# Reshaping a nanobody against a WYL domain-containing protein

The target was a WYL domain-containing protein from Bacillales.

Target sequence: MLNILEGQAIKFSYTNWKGESGTRRAVYMSIYHGSTEYHPETQWLMEAHDLDKHATRIFAMRDMSNVKYIKE

Starting nanobody, numbered sequentially along the chain: QVQLQESGGGLVQPGGSLRLSCAASGFTVNRYTMNWVRQAPGEGREWVSSIGANNGFKYYADSVKGRFTIARDNVKNTLYLLMDSLKSDDTAVYYCARLRYGDGDYNDDDYSWGQGTQVTVSS

Backbone model:
């Protein structure tokens, strides 16, 4: 598994809290152990800037797959 | 109760500088992803910059990269936007926003918002 550097653009498959799956493109910022209102159990979360939605978001890492480096 | 209060806006000439502040209460700014978002008259909101909750990684919109700096002061529990080389296109209301939660899909309700501070760059 490649190390993801801060500022690295990545592409990954993601399943959201509604169970909807899709491909996301984002700029990696950090990984941390914590919770959100949609993910109230403490778990590994990724902060990243979503390149398609133009917003910084939090992704549950257990719902991510197929992570690949891309050009922004 | 989470509250965000922006200040530091005003009228400035092109090429000038301003520092915006966002005083936070009800949470610790270094524990959450913090954002600056702006809205020009008659336009939608435009994301400007974010600072990460844990490592403090800073990310910027291309339109402001190299001119704006996001920062935080954990002692004062305050988020900053240092704006240099201001242009007329930077005229907008600037909002401080805390990401409350996210699941990858954008939703304005995922953020706590301040009231905004007006920045006007006039030649």
């Amino acid at each position: 598994m490649l190390n993801i550097l801060e500022g690295q653009a990545i592409k990954f498959s993601y399943t959201n809290w509604k169970g909807e799956s899709g491909t996301r493109r984002a700029v990696y910022m950090s990984i941390y152990h914590g919770s959100t209102e949609y993910h109230p159990e403490t778990q590994w979360l990724m902060e990243a800037h979503d390149l398609d939605k133009h917003a910084t978001r939090i992704f549950a890492m257990r719902d991510m797959s197929n992570v690949k480096y891309i050009k922004e | 109760q989470v509250q965000l209060q922006e200040s530091g806006g005003g009228l400035v000439q092109p090429g000038g500088s301003l520092r915006l502040s966002c005083a936070a209460s009800g949470f610790t700014v270094n524990r959450y992803t913090m954002n600056w978002v702006r809205q020009a008259p008659g336009e939608g909101r435009e994301w400007v910059s974010s600072i990460g909750a844990n490592n403090g990684f800073k990310y910027y919109a291309d339109s402001v990269k190299g001119r704006f700096t996001i920062a935080r002061d954990n002692v004062k529990n305050t988020l900053y936007l240092l704006m240099d080389s201001l242009k007329s296109d930077d005229t907008a209301v600037y909002y401080c926003a805390r990401l409350r939660y996210g699941d990858g899909d954008y939703n304005d309700d995922d953020y706590s918002w301040g009231q905004g501070t007006q920045v006007t760059v006039s030649s």

All structures and binding effects described here were computed rather than measured, so however plausible, they remain predictions.

## The middle of CDR3

The first candidate was G104D, at a CDR3 glycine whose backbone hydrogen-bonded to target R24. The substitution was predicted to improve binding and became the baseline, the design on which further candidates were built. The aspartate formed salt bridges with target K18 and R57, packed against and hydrogen-bonded to W17, and bonded to R57 through its backbone. Placing a negative charge between basic side chains probably explained the gain.

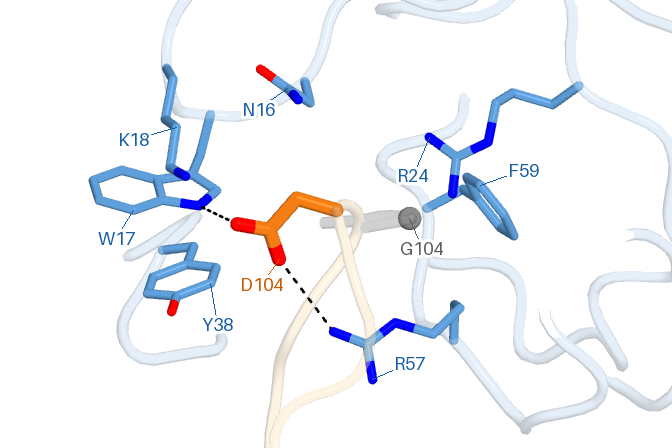
G104D, with the old residue in gray, the new one in orange and target residues, including W17, K18 and R57, in blue. Only one of the repeated predictions is pictured each time, with dashes for its possible hydrogen bonds; some don't hold up in repeat predictions, and the text doesn't count them.

Next door, D103M replaced an aspartate that packed against target Y14, N16 and F59 and hydrogen-bonded to Y14, R24 and the W17 backbone. Predicted affinity was lower, so D103 stayed. Methionine lay against target Y38, H39, I58 and F59, while binder D104 lost its bonds to W17 and K18. Hydrophobic packing apparently could not replace the polar network.

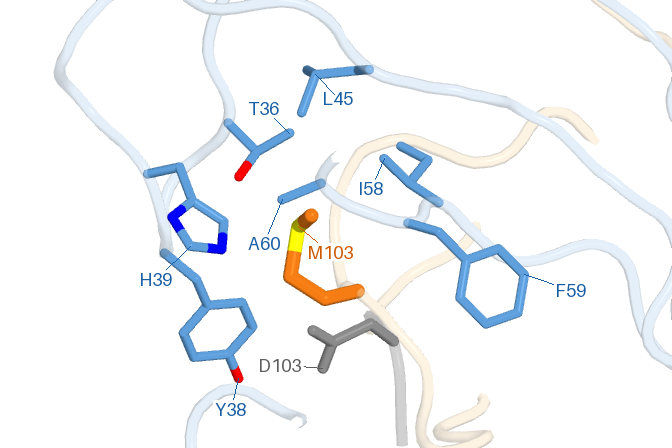
D103M beside target Y38, H39, I58 and F59.

## CDR2 and CDR3

G52L+L99K+D104K changed both loops. Binder G52 only grazed target M29, L99 rested on T56, R57 and I58, and D104 held W17, K18 and R57. The predicted effect was strongly negative, and the set was dropped. No reliable pose emerged. A lysine facing target K18 and R57 would plausibly be repelled, but its effect could not be separated from the others.

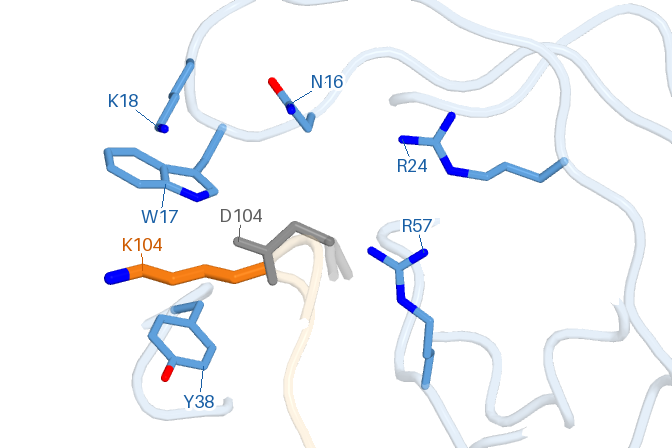
D104K with target W17, K18, R24 and R57.

A53G removed a CDR2 methyl group from a residue in marginal contact with target E6 and S30. It was predicted to boost binding and joined the baseline. The glycine merely brushed S30, but neighboring binder N54 gained a hydrogen bond to the backbone of target I31. Extra room or flexibility may have let the loop settle more comfortably.

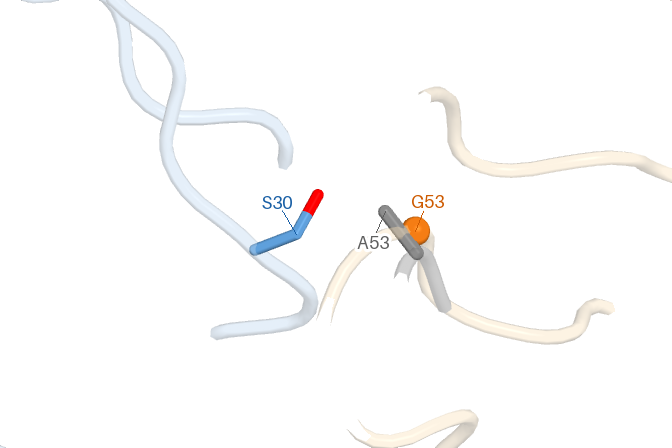
A53G next to target S30.

L99V shortened the CDR3 side chain lying on target T56, R57 and I58. Predicted binding was greatly reduced, and leucine was retained. The complex could not be modelled with confidence, leaving no contacts to explain why so conservative a change cost so much in this background.

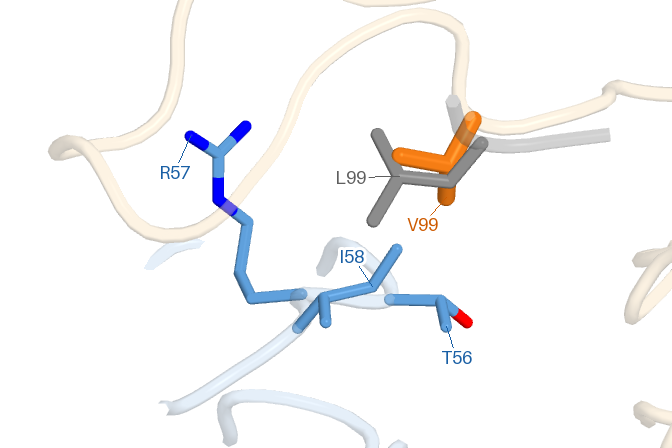
L99V with target T56, R57 and I58.

In CDR2, F57R exchanged a ring that covered target E6, G7 and M29 for a long, charged side chain. This was predicted to impair binding severely and was discarded. There was no dependable pose. Although target E6 might seem a natural partner for arginine, the patch probably favored a flat, nonpolar surface.

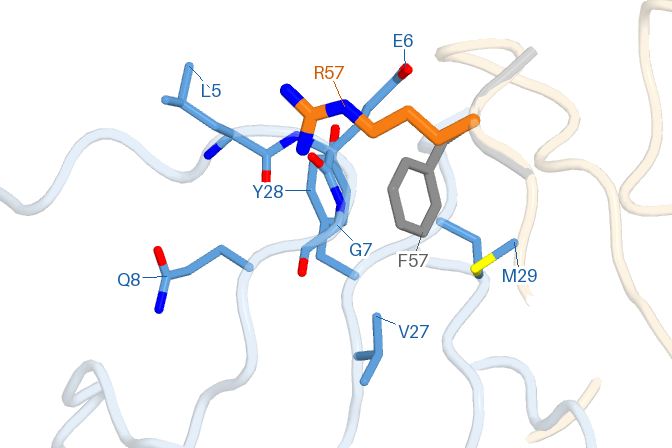
F57R laid onto the earlier design's pose, near target E6, G7 and M29.

Back in CDR3, D104I put a branched hydrocarbon in place of the aspartate bonded to target W17, K18 and R57. Predicted affinity was far lower, and the baseline stood. No convincing complex was found, perhaps because an isoleucine side chain can form neither salt bridges nor hydrogen bonds.

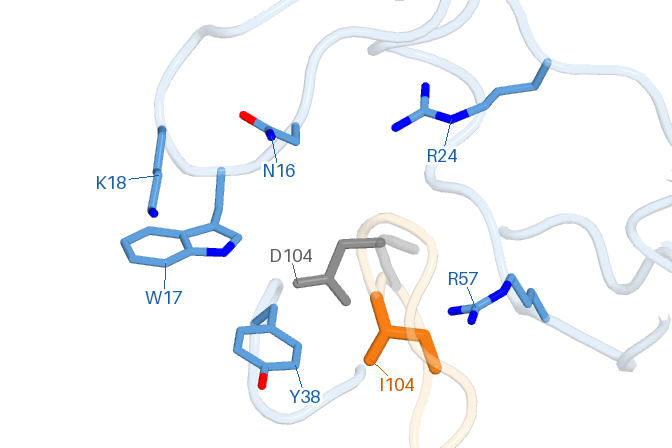
D104I among target N16, W17, K18 and R57.

F57V placed a smaller nonpolar residue where the binder's phenylalanine met target E6, G7 and M29. It was predicted to diminish binding and was not kept. Valine reached the same residues, presumably covering them less fully. In CDR3, D104 also lost its packing on target W17 and its salt bridge to R57, suggesting that the effect spread between loops.

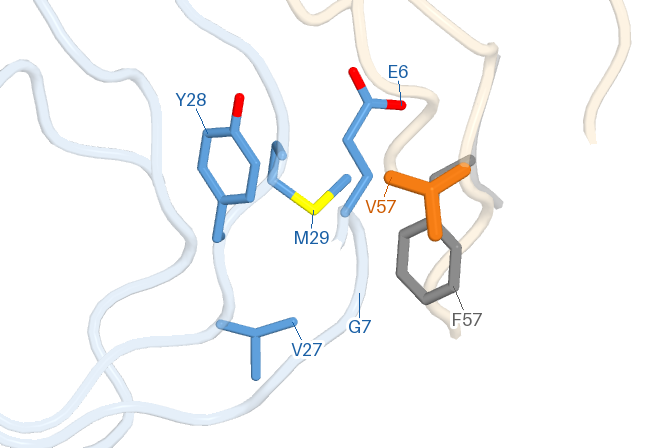
F57V against target E6, G7 and M29.

Y59H+L99V+R100I came next. In CDR2, Y59 lay against target V27, M29, H49 and E72 and hydrogen-bonded to E72. In CDR3, L99 sat on target T56, R57 and I58, while R100 scarcely reached T36 and I58. Predicted affinity was much higher, and all three substitutions entered the baseline.

Histidine preserved the tyrosine's contacts, valine kept T56 and I58, and isoleucine remained peripheral. Binder Y32 gained packing on target E47, and binder Y111 a hydrogen bond to R57. These modest changes did not fully explain the gain, and no single substitution could be credited. Since L99V alone had fared badly, its effect appeared to depend on its companions.

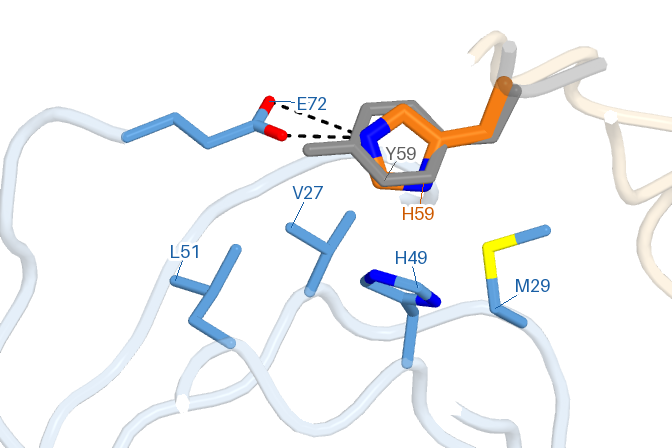
Y59H with target V27, M29, H49 and E72.

N55S shortened a CDR2 asparagine that leaned on target E6. The predicted effect was sharply negative, so N55 remained. No trustworthy pose was obtained. Serine may have been too short to reach E6, or may have altered the loop's shape, but the asparagine's limited contact did not account for so large a loss.

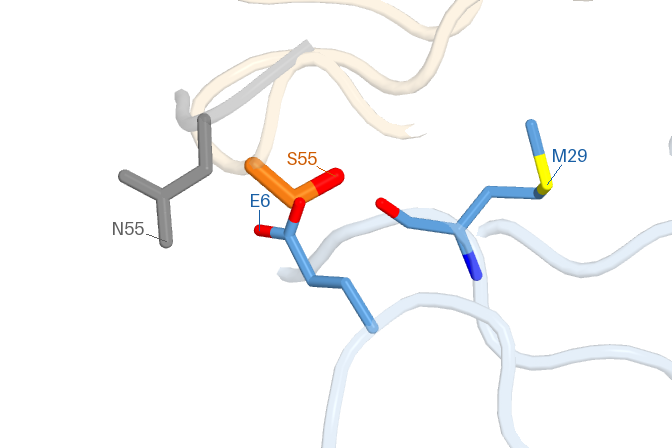
N55S laid onto the earlier design's pose, with target E6 and M29.

## The aspartates around target R57

D104G restored the starting glycine, removing the side chain that packed against target N16 and W17 and paired with K18 and R57. The reversion was predicted to diminish binding greatly and was rejected. Although the starting nanobody had docked with glycine here, this candidate had no credible pose. The baseline had probably come to rely on the carboxylate as an anchor.

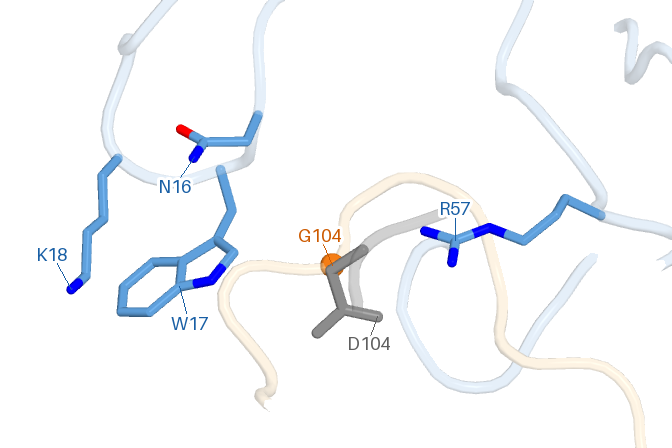
D104G with target N16, W17, K18 and R57.

Farther along CDR3, D110W replaced another salt-bridge partner of target R57. Predicted binding was reduced, and D110 was kept. Tryptophan packed against the arginine, but binder D104 lost its salt bridge to it, and D105 and Y111 lost their hydrogen bonds to it. D110 may therefore have held R57 in position for other binder residues.

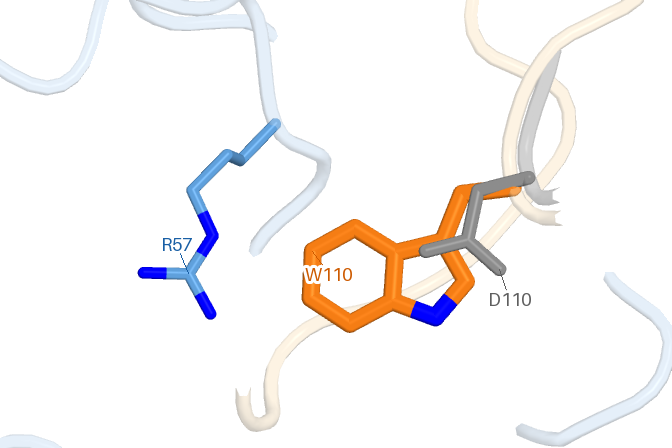
D110W beside target R57.

D104E added a methylene group to the binder's acid at target N16, W17, K18 and R57. It was predicted to impair binding heavily, and aspartate stayed. The nanobody could not be placed reliably. Because the charge was unchanged, the result suggested that this site also required the aspartate's particular reach.

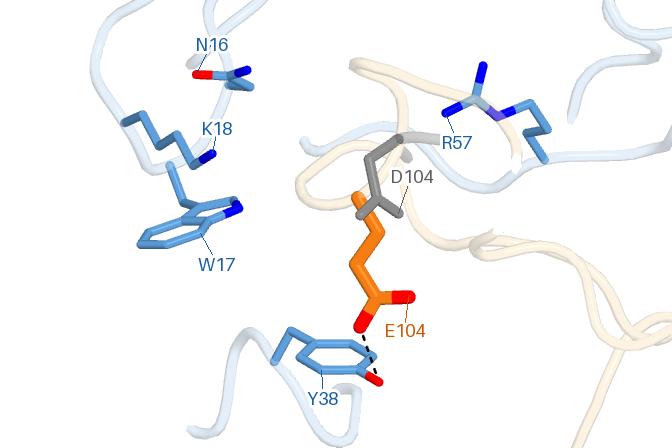
D104E surrounded by target N16, W17, K18 and R57.

## Across the three binding loops

Y32M+V99Y+D103L combined CDR1 and CDR3 substitutions. Binder Y32 touched the target's own Y32 and E47, V99 sat on target T56 and I58, and D103 hydrogen-bonded to target Y14, W17 and R24. Predicted affinity was far lower, and the baseline was unchanged. Without a dependable pose, crowding at position 99 and lost hydrogen bonds at 103 were only possible explanations.

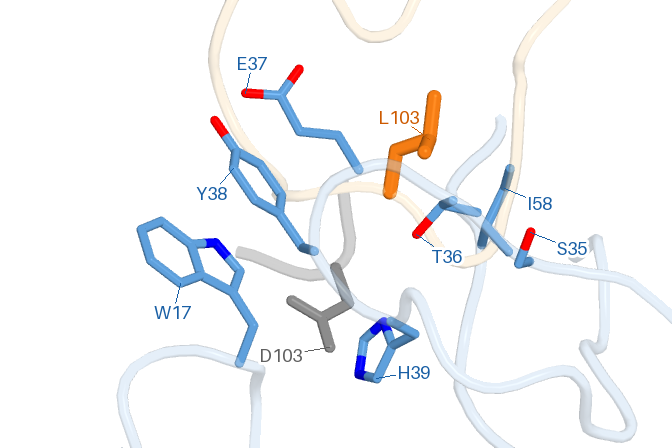
D103L laid onto the earlier design's pose, near target W17, Y38, H39 and I58.

F57V was then tried on the newer baseline, again removing the ring from target E6, G7 and M29. This time predicted binding was greatly reduced, and phenylalanine was retained. Valine had previously allowed a defined complex but now did not, suggesting that the size of its penalty depended on the surrounding sequence.

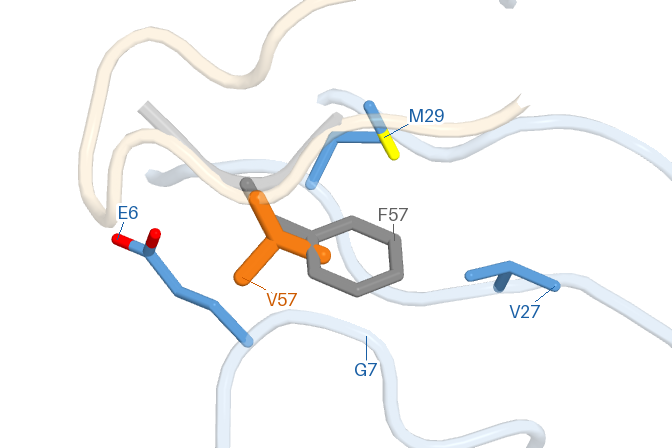
F57V laid onto the earlier design's pose, with target E6, G7, V27 and M29.

T33W+G53R+N107Q enlarged a residue in each loop. Binder T33 packed against target M29, E47 and T56 and hydrogen-bonded to S30 and E47. G53 only skimmed target M29 and S30, as N107 did R57. The predicted effect was strongly negative, and none was adopted.

The nanobody shifted on the target. W33 now lay on target V27, M29 and H49, R53 formed salt bridges with E6 and E47, and Q107 grazed K53. Binder Y32 lost its packing, and N35 its hydrogen bond to target T56. The added bulk probably displaced the binder, at a cost the new salt bridges did not repay.

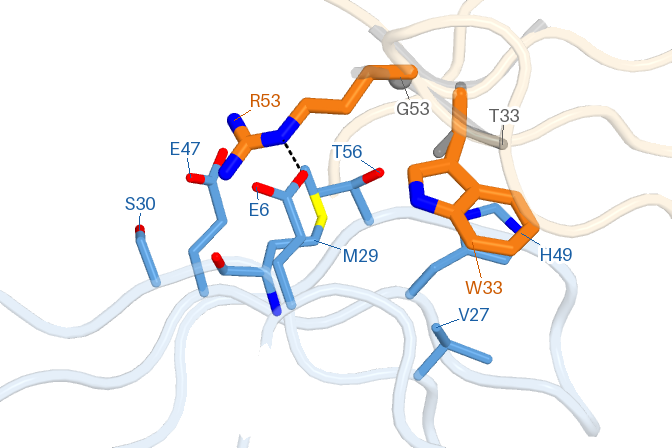
T33W and G53R, with the old binder laid onto the new pose, near target E6, M29, E47 and H49.

Y32N+N55H+Y106W also spanned the loops. Binder Y32 rested against target Y32 and E47, N55 against target E6, and Y106 against target A55. The combination was predicted to diminish binding drastically and was set aside. It gave no reliable structure, so the loss could not be traced to any one of these packing sites.

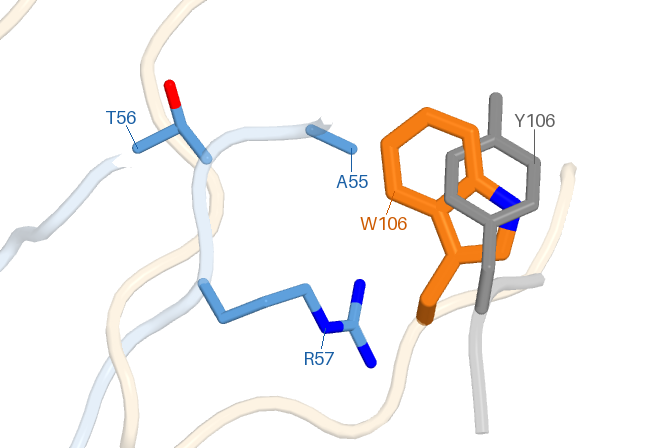
Y106W laid onto the earlier design's pose, beside target A55, T56 and R57.

H59Y+D103W+D110W introduced larger aromatic side chains. Binder H59 contacted target V27, M29, H49 and E72, D103 bonded to target Y14, W17 and R24, and D110 paired with R57. Predicted affinity was much lower, and the baseline held.

Y59 reproduced the histidine's contacts. W103 packed against target N16, W17, Y38 and H39 without the aspartate's hydrogen bonds, W110 found no lasting partner, and binder D104 lost its salt bridge to target K18. Removing the aspartates seemed the likelier cause, consistent with the single substitutions at those positions.

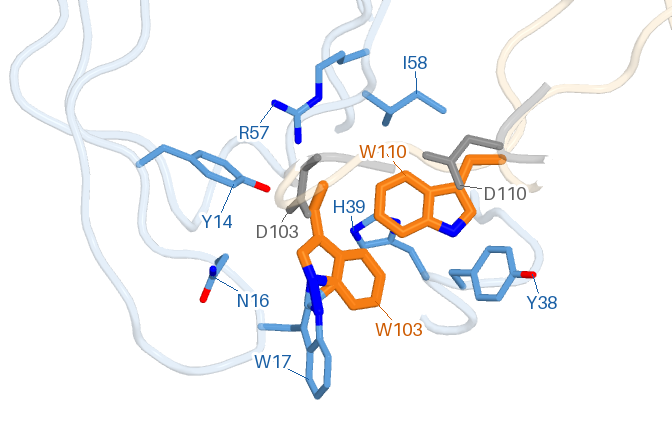
D103W and D110W with target Y14, W17, Y38, H39 and R57.

Y32I+T33Y+Y101H altered CDR1 and CDR3. Binder Y32 met target Y32 and E47, T33 hydrogen-bonded to target S30 and E47, and Y101 lay along target T36, E37 and Y38. The candidate was predicted to impair binding severely and was dropped. No well-defined complex resulted. Tyrosine may have been too large for position 33, as tryptophan had seemed to be, though neither was tested alone.

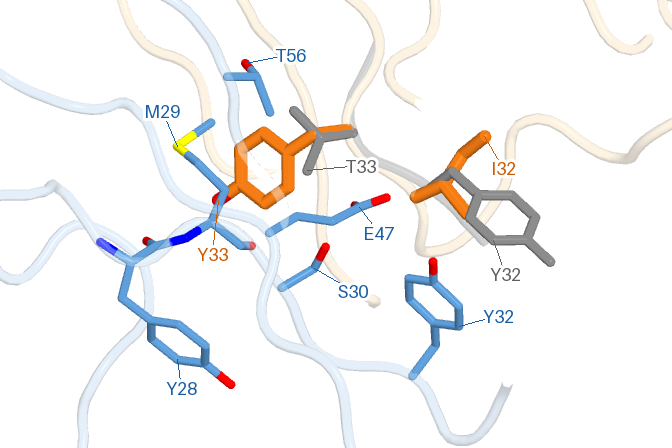
T33Y and Y32I laid onto the earlier design's pose, near target M29, S30, Y32 and E47.

## The whole interface

The best design carried A53G+Y59H+L99V+R100I+G104D. Its predicted affinity was far higher than that of the starting nanobody, and its interface was modelled with confidence.

Final sequence: QVQLQESGGGLVQPGGSLRLSCAASGFTVNRYTMNWVRQAPGEGREWVSSIGGNNGFKHYADSVKGRFTIARDNVKNTLYLLMDSLKSDDTAVYYCARVIYGDDDYNDDDYSWGQGTQVTVSS

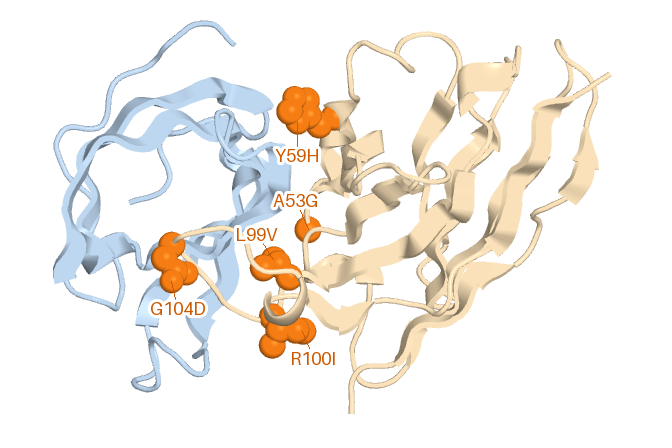
The final complex, with the target in pale blue, the binder in pale orange and side chains that differ from the start as orange spheres.

The predictions favored an acidic CDR3. The clearest preference was for aspartate at binder position 104, facing target W17, K18 and R57, where glycine, isoleucine and even glutamate fell well short. Binder D103 supplied hydrogen bonds around target Y14 and W17, while D110, alongside Y111, engaged R57.

In CDR2, the predictions favored glycine over alanine at 53, asparagine over serine at 55, and phenylalanine at 57 to cover target E6, G7 and M29. Binder H59, V99 and I100 were supported only as a group. In CDR1, small, polar T33 appeared to suit target S30 and E47, with binder Y32 packing alongside, though both were varied only in combinations.

The changes to avoid, by these predictions, were trading the aspartates at 103, 104 and 110 for hydrophobic residues, shrinking or charging the side chain at 57, and probably adding bulk around 33 and 53.